# Fitting a minibinder to an Agrobacterium DUF1236 protein

How can a small helical protein grip a surface that mixes acidic, basic and nonpolar groups? Charged side chains can pair across an interface, but they give up favorable interactions with water to do so. Nonpolar ones shed water readily, but need a matching shape. A DUF1236 domain-containing protein from Agrobacterium poses this problem for a 65-residue minibinder.

Target sequence: MPGSSKTKTETTGTAGATNGDVSGSPSAATKEQKSGSQVNVNVTTEQRTEIRNVIIENKVEPVRPTFSISVGTAVPRTVRLHKLPARVIQIVPQYRDYEYIVLADERIIIIDPATYEIVYVLTI

Starting binder: SLLAEMRRLLPRADPDRRPSARRTLDRYEAMERAGDPEARRFIREFYGRFPRALARRDAELAAAQ

Computed backbone of the complex, before any changes:
């Protein structure tokens, strides 16, 4: 019993696209993400310290960045990424698909290798 | 769903990044199936990155022509 009736609905398109005024309100725009980095899991200060210590003991070559250090920045494809040590994944299992670099100023940058974008900056 | 949409986009990914993207999508699907309360958040965050990365790759390929 085919119950499909094909109804061709011609909706007269009112220009519903553009009550955005979104372009007109960058200063009046509400930020939709009010708090909490969405990729930043709840990591205690003690856990952050342990993560840093484990990564520093790996002694990877530091990078002097030619790019901005902020979440969402795409890192150049020429930068070598390093797999997170297993101990780090034990502490933060949500990072298991991410990789990292260490900067010359000792900041640790967590990067999504699928997109080469920075997802977290560990400062300490 | 956002996961299904991003799976449809996988062939557009850089071949050397496509395996990483596939693993991420598979893991997020498993998180949803397991009822992980963070699954929706990670999926939405990746949806903010993955299409943008595809656009960057397309622009890089066009510039390399």
């Amino acid at each position: 019993m085919p119950g499909s009736s094909k109804t061709k609905t011609e909706t007269t398109g009112t220009a519903g696209a553009t009550n955005g005024d979104v372009s007109g309100s960058p200063s009046a725009a509400t930020k939709e993400q009010k708090s909490g980095s969405q990729v930043n899991v709840n990591v205690t200060t003690e856990q952050r310290t342990e993560i840093r210590n484990v990564i520093i003991e790996n002694k990877v070559e530091p990078v002097r960045p030619t790019f901005s250090i902020s979440v969402g920045t795409a890192v150049p494809r020429t930068v070598r990424l390093h797999k997170l040590p297993a101990r780090v994944i034990q502490i933060v299992p949500q990072y298991r698909d991410y990789e990292y670099i260490v900067l010359a100023d000792e900041r640790i940058i967590i990067i999504d290798p699928a997109t080469y974008e920075i997802v977290y900056v560990l400062t300490i | 769903s956002l996961l299904a949409e991003m799976r449809r986009l996988l062939p557009r990914a850089d071949p050397d990044r496509r395996p990483s993207a596939r693993r991420t999508l598979d893991r997020y699907e498993a998180m949803e199936r397991a009822g992980d309360p963070e699954a929706r958040r990670f999926i939405r965050e990746f949806y903010g990155r993955f299409p943008r990365a595809l656009a960057r790759r397309d622009a890089e390929l066009a510039a390399a022509q």

All structures and binding effects here are computed, not measured.

Initially, the binder's second helix lies against target Arg96, Asp97, Pro113, Ala114 and Tyr116. Its third helix reaches target Val39, Gln94 and the stretch from Asp112 to Val119. Every mutation is in the binder, and each mutant is built from and compared with the reference, the best design so far.

## Mutant 1

How is Arg23→Ile predicted to fare against the reference?

Prediction: Far worse. Arg23, in helix 2, has no steady target contact, yet the mutant cannot be placed confidently on the target. A β-branched, nonpolar residue may suit this helix poorly, but the contacts offer no explanation. Arg23 stays.

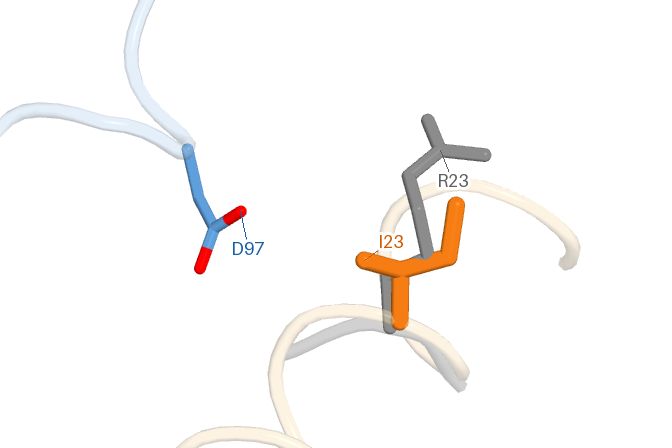
Arg23→Ile near target Asp97, overlaid on the reference pose, with the old side chain gray, the new one orange and target residues blue. Only one of the repeated predictions is pictured each time, with dashes for its possible hydrogen bonds; the text goes by what most predictions agree on, which may be fewer bonds.

## Mutant 2

If we introduce Arg41→Val, should we expect improvement?

Prediction: No, expect no meaningful change. Arg41, in helix 3, hydrogen-bonds to the backbone of target Gln38, while valine rests against that residue instead. The hydrogen bond appears dispensable. The reference is unchanged.

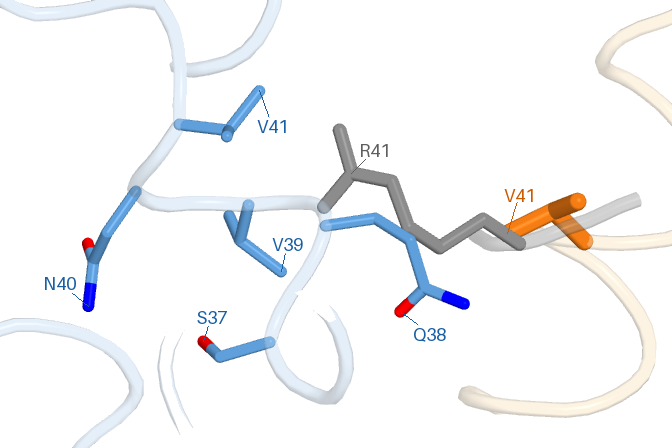
Arg41→Val beside target Ser37 through Val41.

## Mutant 3

What do Ala21→Phe and Glu45→Gln together do to predicted affinity?

Prediction: They lower it sharply. Ala21, in helix 2, only grazes target Ala114, and Glu45, in helix 3, lies against target Val39. The mutant has no reliable pose. Crowding by the ring or loss of the charge could be responsible, and this pair cannot distinguish them. Both are dropped.

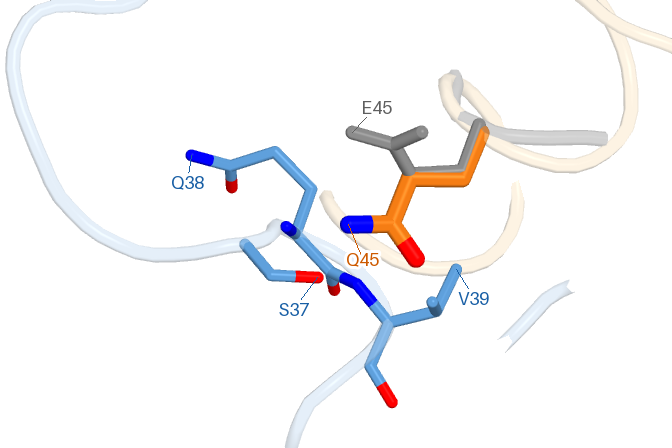
Glu45→Gln near target Ser37, Gln38 and Val39, overlaid on the reference pose.

## Mutant 4

Would Arg49→Asn be expected to mature affinity?

Prediction: No, it erodes affinity severely. From helix 3, Arg49 forms a salt bridge with target Asp112 and also packs against Thr115, Glu117 and Val119. Short, neutral asparagine probably lacks both the reach and the charge for this acidic patch, and no convincing pose emerges. Arg49 stays.

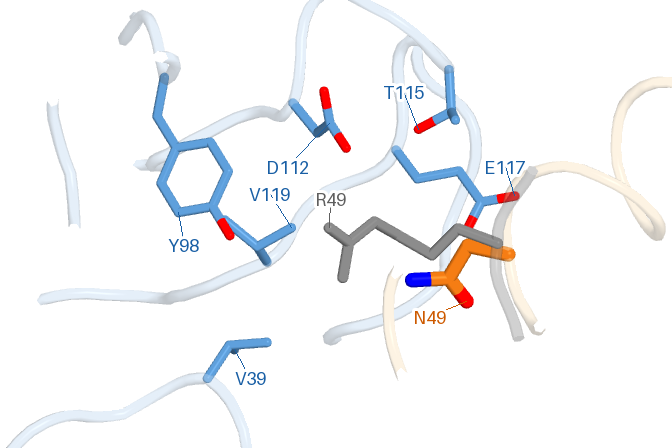
Arg49→Asn near target Asp112, Thr115, Glu117 and Val119, overlaid on the reference pose.

## Mutant 5

Are Met31→Asp and Arg41→Met likely to make the binder stickier?

Prediction: No, likely unchanged. Position 31, in helix 2, goes from no steady contact to a salt bridge with target Arg96. Met41 trades arginine's backbone hydrogen bond for packing on target Gln38. The pose shifts, bringing binder Arg17 against target Ala114 and letting binder Glu38 hydrogen-bond to target Gln94. Added contacts need not yield a net gain, and neither mutation is kept.

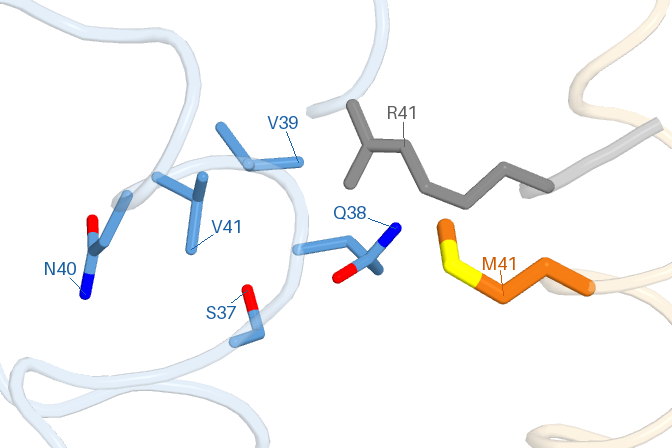
Arg41→Met beside target Ser37 through Val41.

## Mutant 6

How does Arg17→Met compare with the reference?

Prediction: It fares better. Arg17, in helix 2, packs only on target Tyr116, whereas methionine also reaches Arg77, Ala114 and Thr115. A flexible, neutral chain plausibly fills this spot better and avoids putting a positive charge near target Arg77. This mutant becomes the reference.

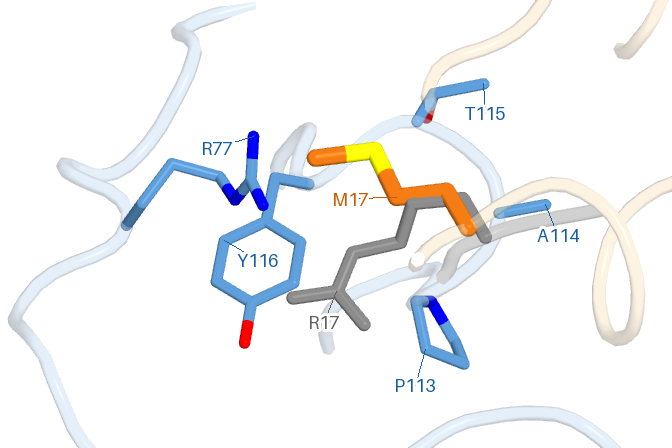
Arg17→Met among target Arg77 and Pro113 through Tyr116.

## Mutant 7

Should we expect Phe42→Met to improve the binder?

Prediction: Yes, improvement is expected. In the current reference, this helix 3 residue packs on target Gln94, and methionine does the same. It may fit more comfortably than a rigid ring, although the unchanged partner leaves the gain unexplained. Met42 joins Met17 in the reference.

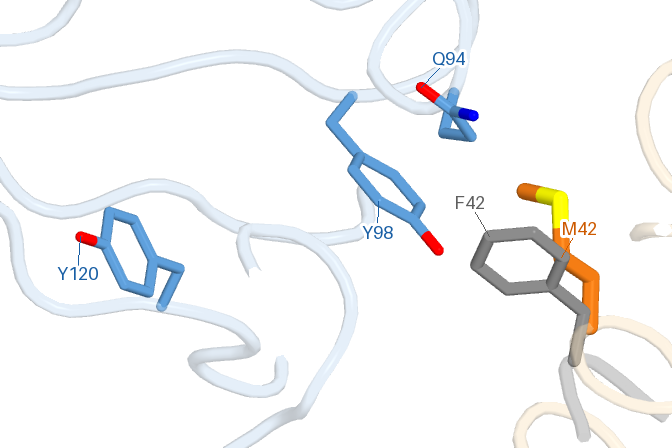
Phe42→Met near target Gln94, Tyr98 and Tyr120.

## Mutant 8

What does Thr24→His do to modelled affinity?

Prediction: It lowers it greatly. Thr24, in helix 2, just brushes target Asp97 and Ala114. Histidine hydrogen-bonds to the backbone of target Arg96 and Asp97 and packs against Asp97, Tyr98 and Pro113, while the binder shifts. The new arrangement may cost more than these contacts return. The reference keeps Thr24.

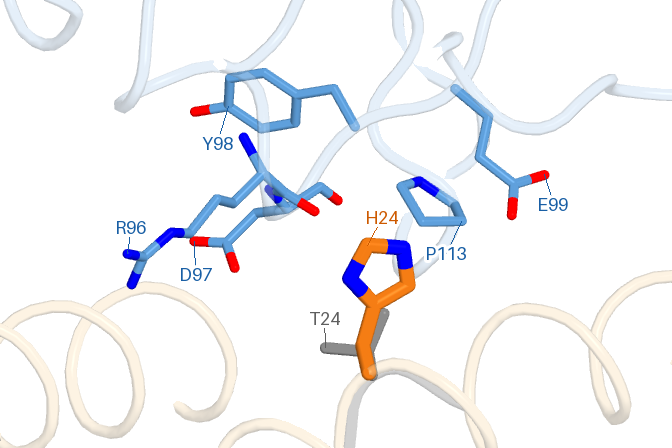
Thr24→His near target Arg96 through Glu99 and Pro113, with the earlier binder overlaid on the new pose.

## Mutant 9

Would Arg41→Gln count as affinity-maturing in the model?

Prediction: No, affinity stays flat. Arg41 by now only skims target Gln38, Val39 and Gln94, and glutamine skims just Val39. As with valine, the result suggests that little depends on this position. Arg41 remains.

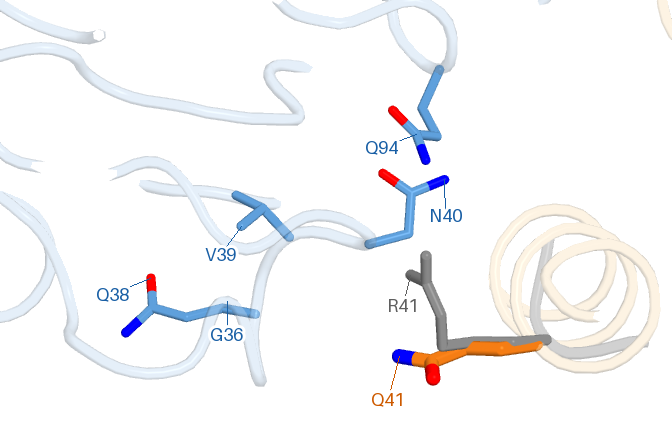
Arg41→Gln near target Gln38, Val39, Asn40 and Gln94.

## Mutant 10

Are Thr24→His and Glu38→Leu together likely to make the binder stickier?

Prediction: Yes, likely stickier. Replacing threonine's glancing contacts, His24 packs against target Asp97, Tyr98 and Asp112, and now hydrogen-bonds to Asp112. Binder Arg27 loses its packing on target Asp97. Position 38, in helix 3, hardly touches target Gln94 before or after.

Mutant 8 differs only in lacking Leu38, so leucine may let the histidine settle differently, though its own contacts do not show how. Leu38 is not tested alone. Both mutations enter the reference.

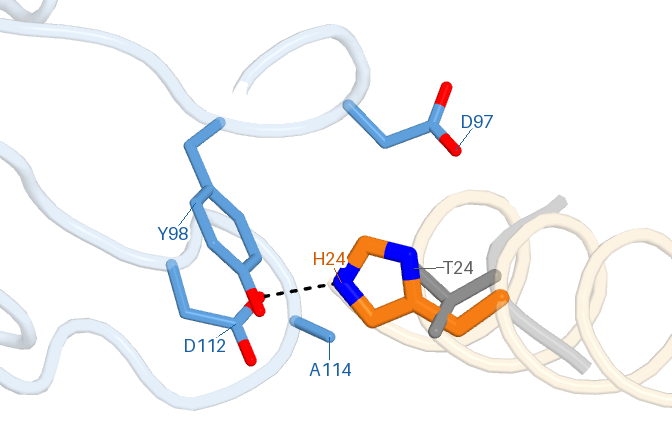
Thr24→His among target Asp97, Tyr98, Asp112 and Ala114.

## Mutant 11

How is the pair Ala21→Gly and Phe46→Arg predicted to fare?

Prediction: Much worse, with no trustworthy pose. Ala21 lightly touches target Ala114, and Phe46, in helix 3, packs against it. Glycine could loosen helix 2, and arginine would bring charge to a nonpolar contact. Either could do the damage, and both are discarded.

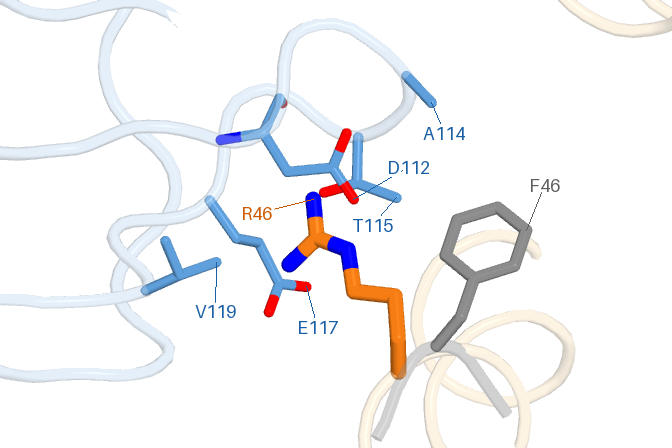
Phe46→Arg near target Asp112, Ala114 and Thr115, overlaid on the reference pose.

## Mutant 12

If we introduce Asp16→Trp, should we expect a better binder?

Prediction: No, expect a steep decline. In the reference, Asp16 forms a salt bridge with target Arg77 from the loop before helix 2. Tryptophan removes the charge and adds bulk, which may be why the mutant's placement is uncertain. Asp16 stays.

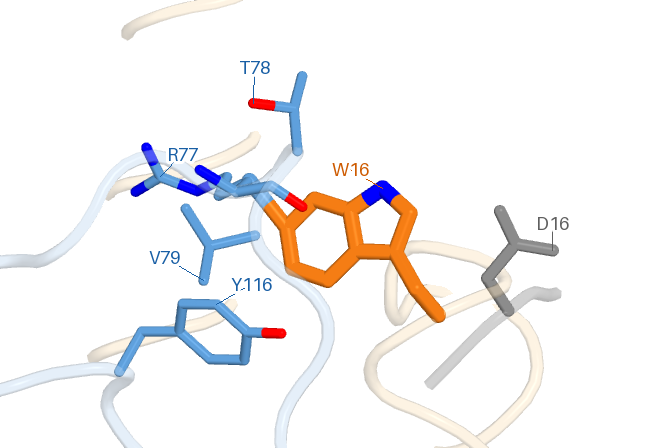
Asp16→Trp near target Arg77, Thr78, Val79 and Tyr116.

## Mutant 13

What does Glu45→Met do to computed affinity?

Prediction: It lowers it markedly. Glu45 no longer makes a steady target contact, so no lost interaction explains why the mutant lacks a dependable pose. Mutant 3 also removes this charge, hinting at an indirect role, perhaps within the arginine-rich helix 3. Glu45 is retained.

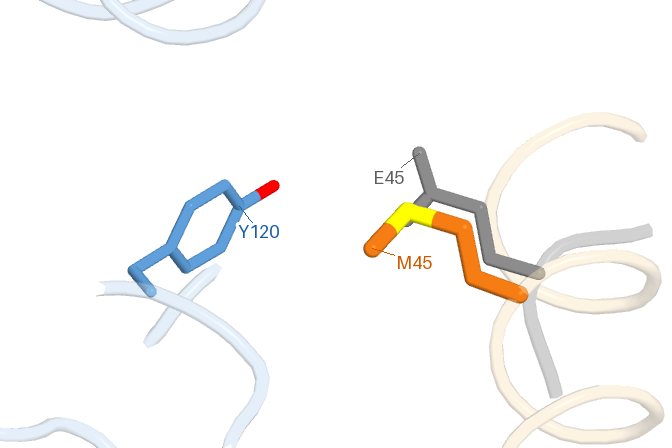
Glu45→Met near target Tyr120, overlaid on the reference pose.

## Mutant 14

Would Asp14→Tyr be predicted to mature affinity?

Prediction: No, it erodes affinity badly. Asp14 shares a loop with Asp16 and also pairs with target Arg77. Tyrosine cannot form that salt bridge, and no well-defined complex results. Arg77 seems to prefer carboxylates to rings at both positions. Asp14 stays.

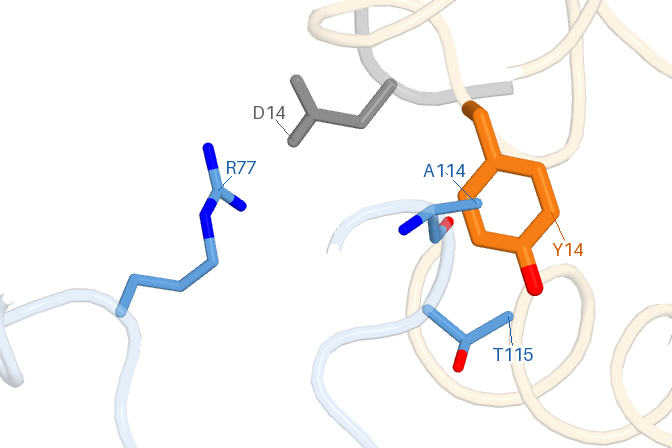
Asp14→Tyr near target Arg77, Ala114 and Thr115, overlaid on the reference pose.

## Mutant 15

Are Leu38→Val and Arg49→Tyr likely to make the binder stickier?

Prediction: No, likely far less sticky. Leu38 merely grazes target Gln94, while Arg49 holds its earlier contacts plus a hydrogen bond to target Tyr98. The mutant cannot be positioned with confidence. Mutant 4 makes the lost arginine a natural suspect, but mutant 10 shows that position 38 can matter too. Neither mutation is kept.

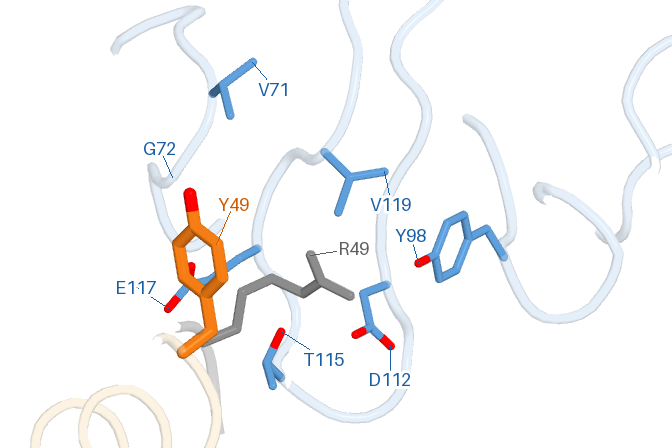
Arg49→Tyr near target Tyr98, Asp112, Thr115, Glu117 and Val119, overlaid on the reference pose.

## Mutant 16

Briefly, how does Arg52→Ala fare in the model?

Prediction: Far worse. Arg52, in helix 3, forms a salt bridge with target Glu117, which alanine cannot make. No credible pose remains, suggesting that this pairing matters even though binder Arg56 also engages Glu117. Arg52 stays.

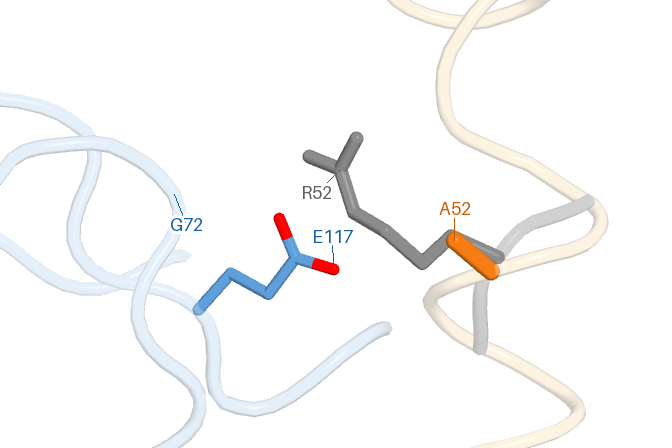
Arg52→Ala near target Gly72 and Glu117, overlaid on the reference pose.

## The best design

Mutant 10 is the overall best, carrying Arg17→Met, Thr24→His, Glu38→Leu and Phe42→Met. It is predicted to bind far better than the starting design, with a confidently modelled interface.

Final binder: SLLAEMRRLLPRADPDMRPSARRHLDRYEAMERAGDPLARRMIREFYGRFPRALARRDAELAAAQ

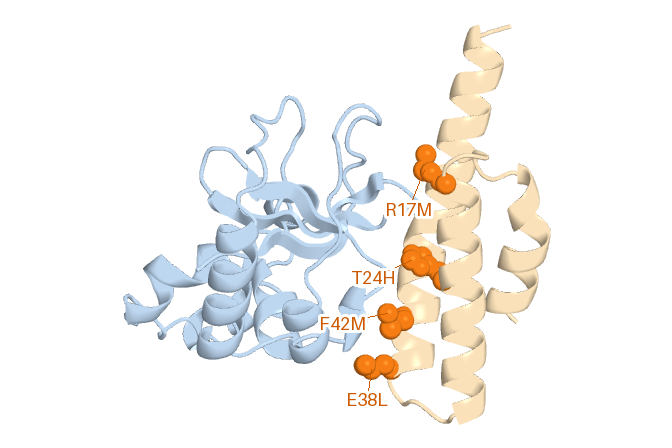
The final complex, with the target pale blue, the binder pale orange and side chains that differ from the start as orange spheres.

## What this target wants

The predictions favor matched charges around a closely packed loop. On the binder, Asp14 and Asp16 pair with target Arg77, Arg49 with target Asp112, and Arg52 with target Glu117. Binder Arg56 and Arg27 add salt bridges to target Glu117 and Asp97 respectively, though neither is tested by mutation.

The target's Pro113–Tyr116 loop is covered by binder Met17, Ser20, Phe46 and Ala53. Flexible, nonpolar methionine is favored at position 17, and also at 42, against target Gln94. Histidine at 24 can hydrogen-bond to target Asp112, but is favored here only alongside Leu38. Position 41 tolerates several side chains without predicted benefit.

The predictions argue against aromatic replacements for the loop aspartates and against short, neutral replacements for Arg49 or Arg52. They also disfavor nonpolar substitutions at Arg23 and Glu45, so a residue without steady target contacts is not necessarily free to change.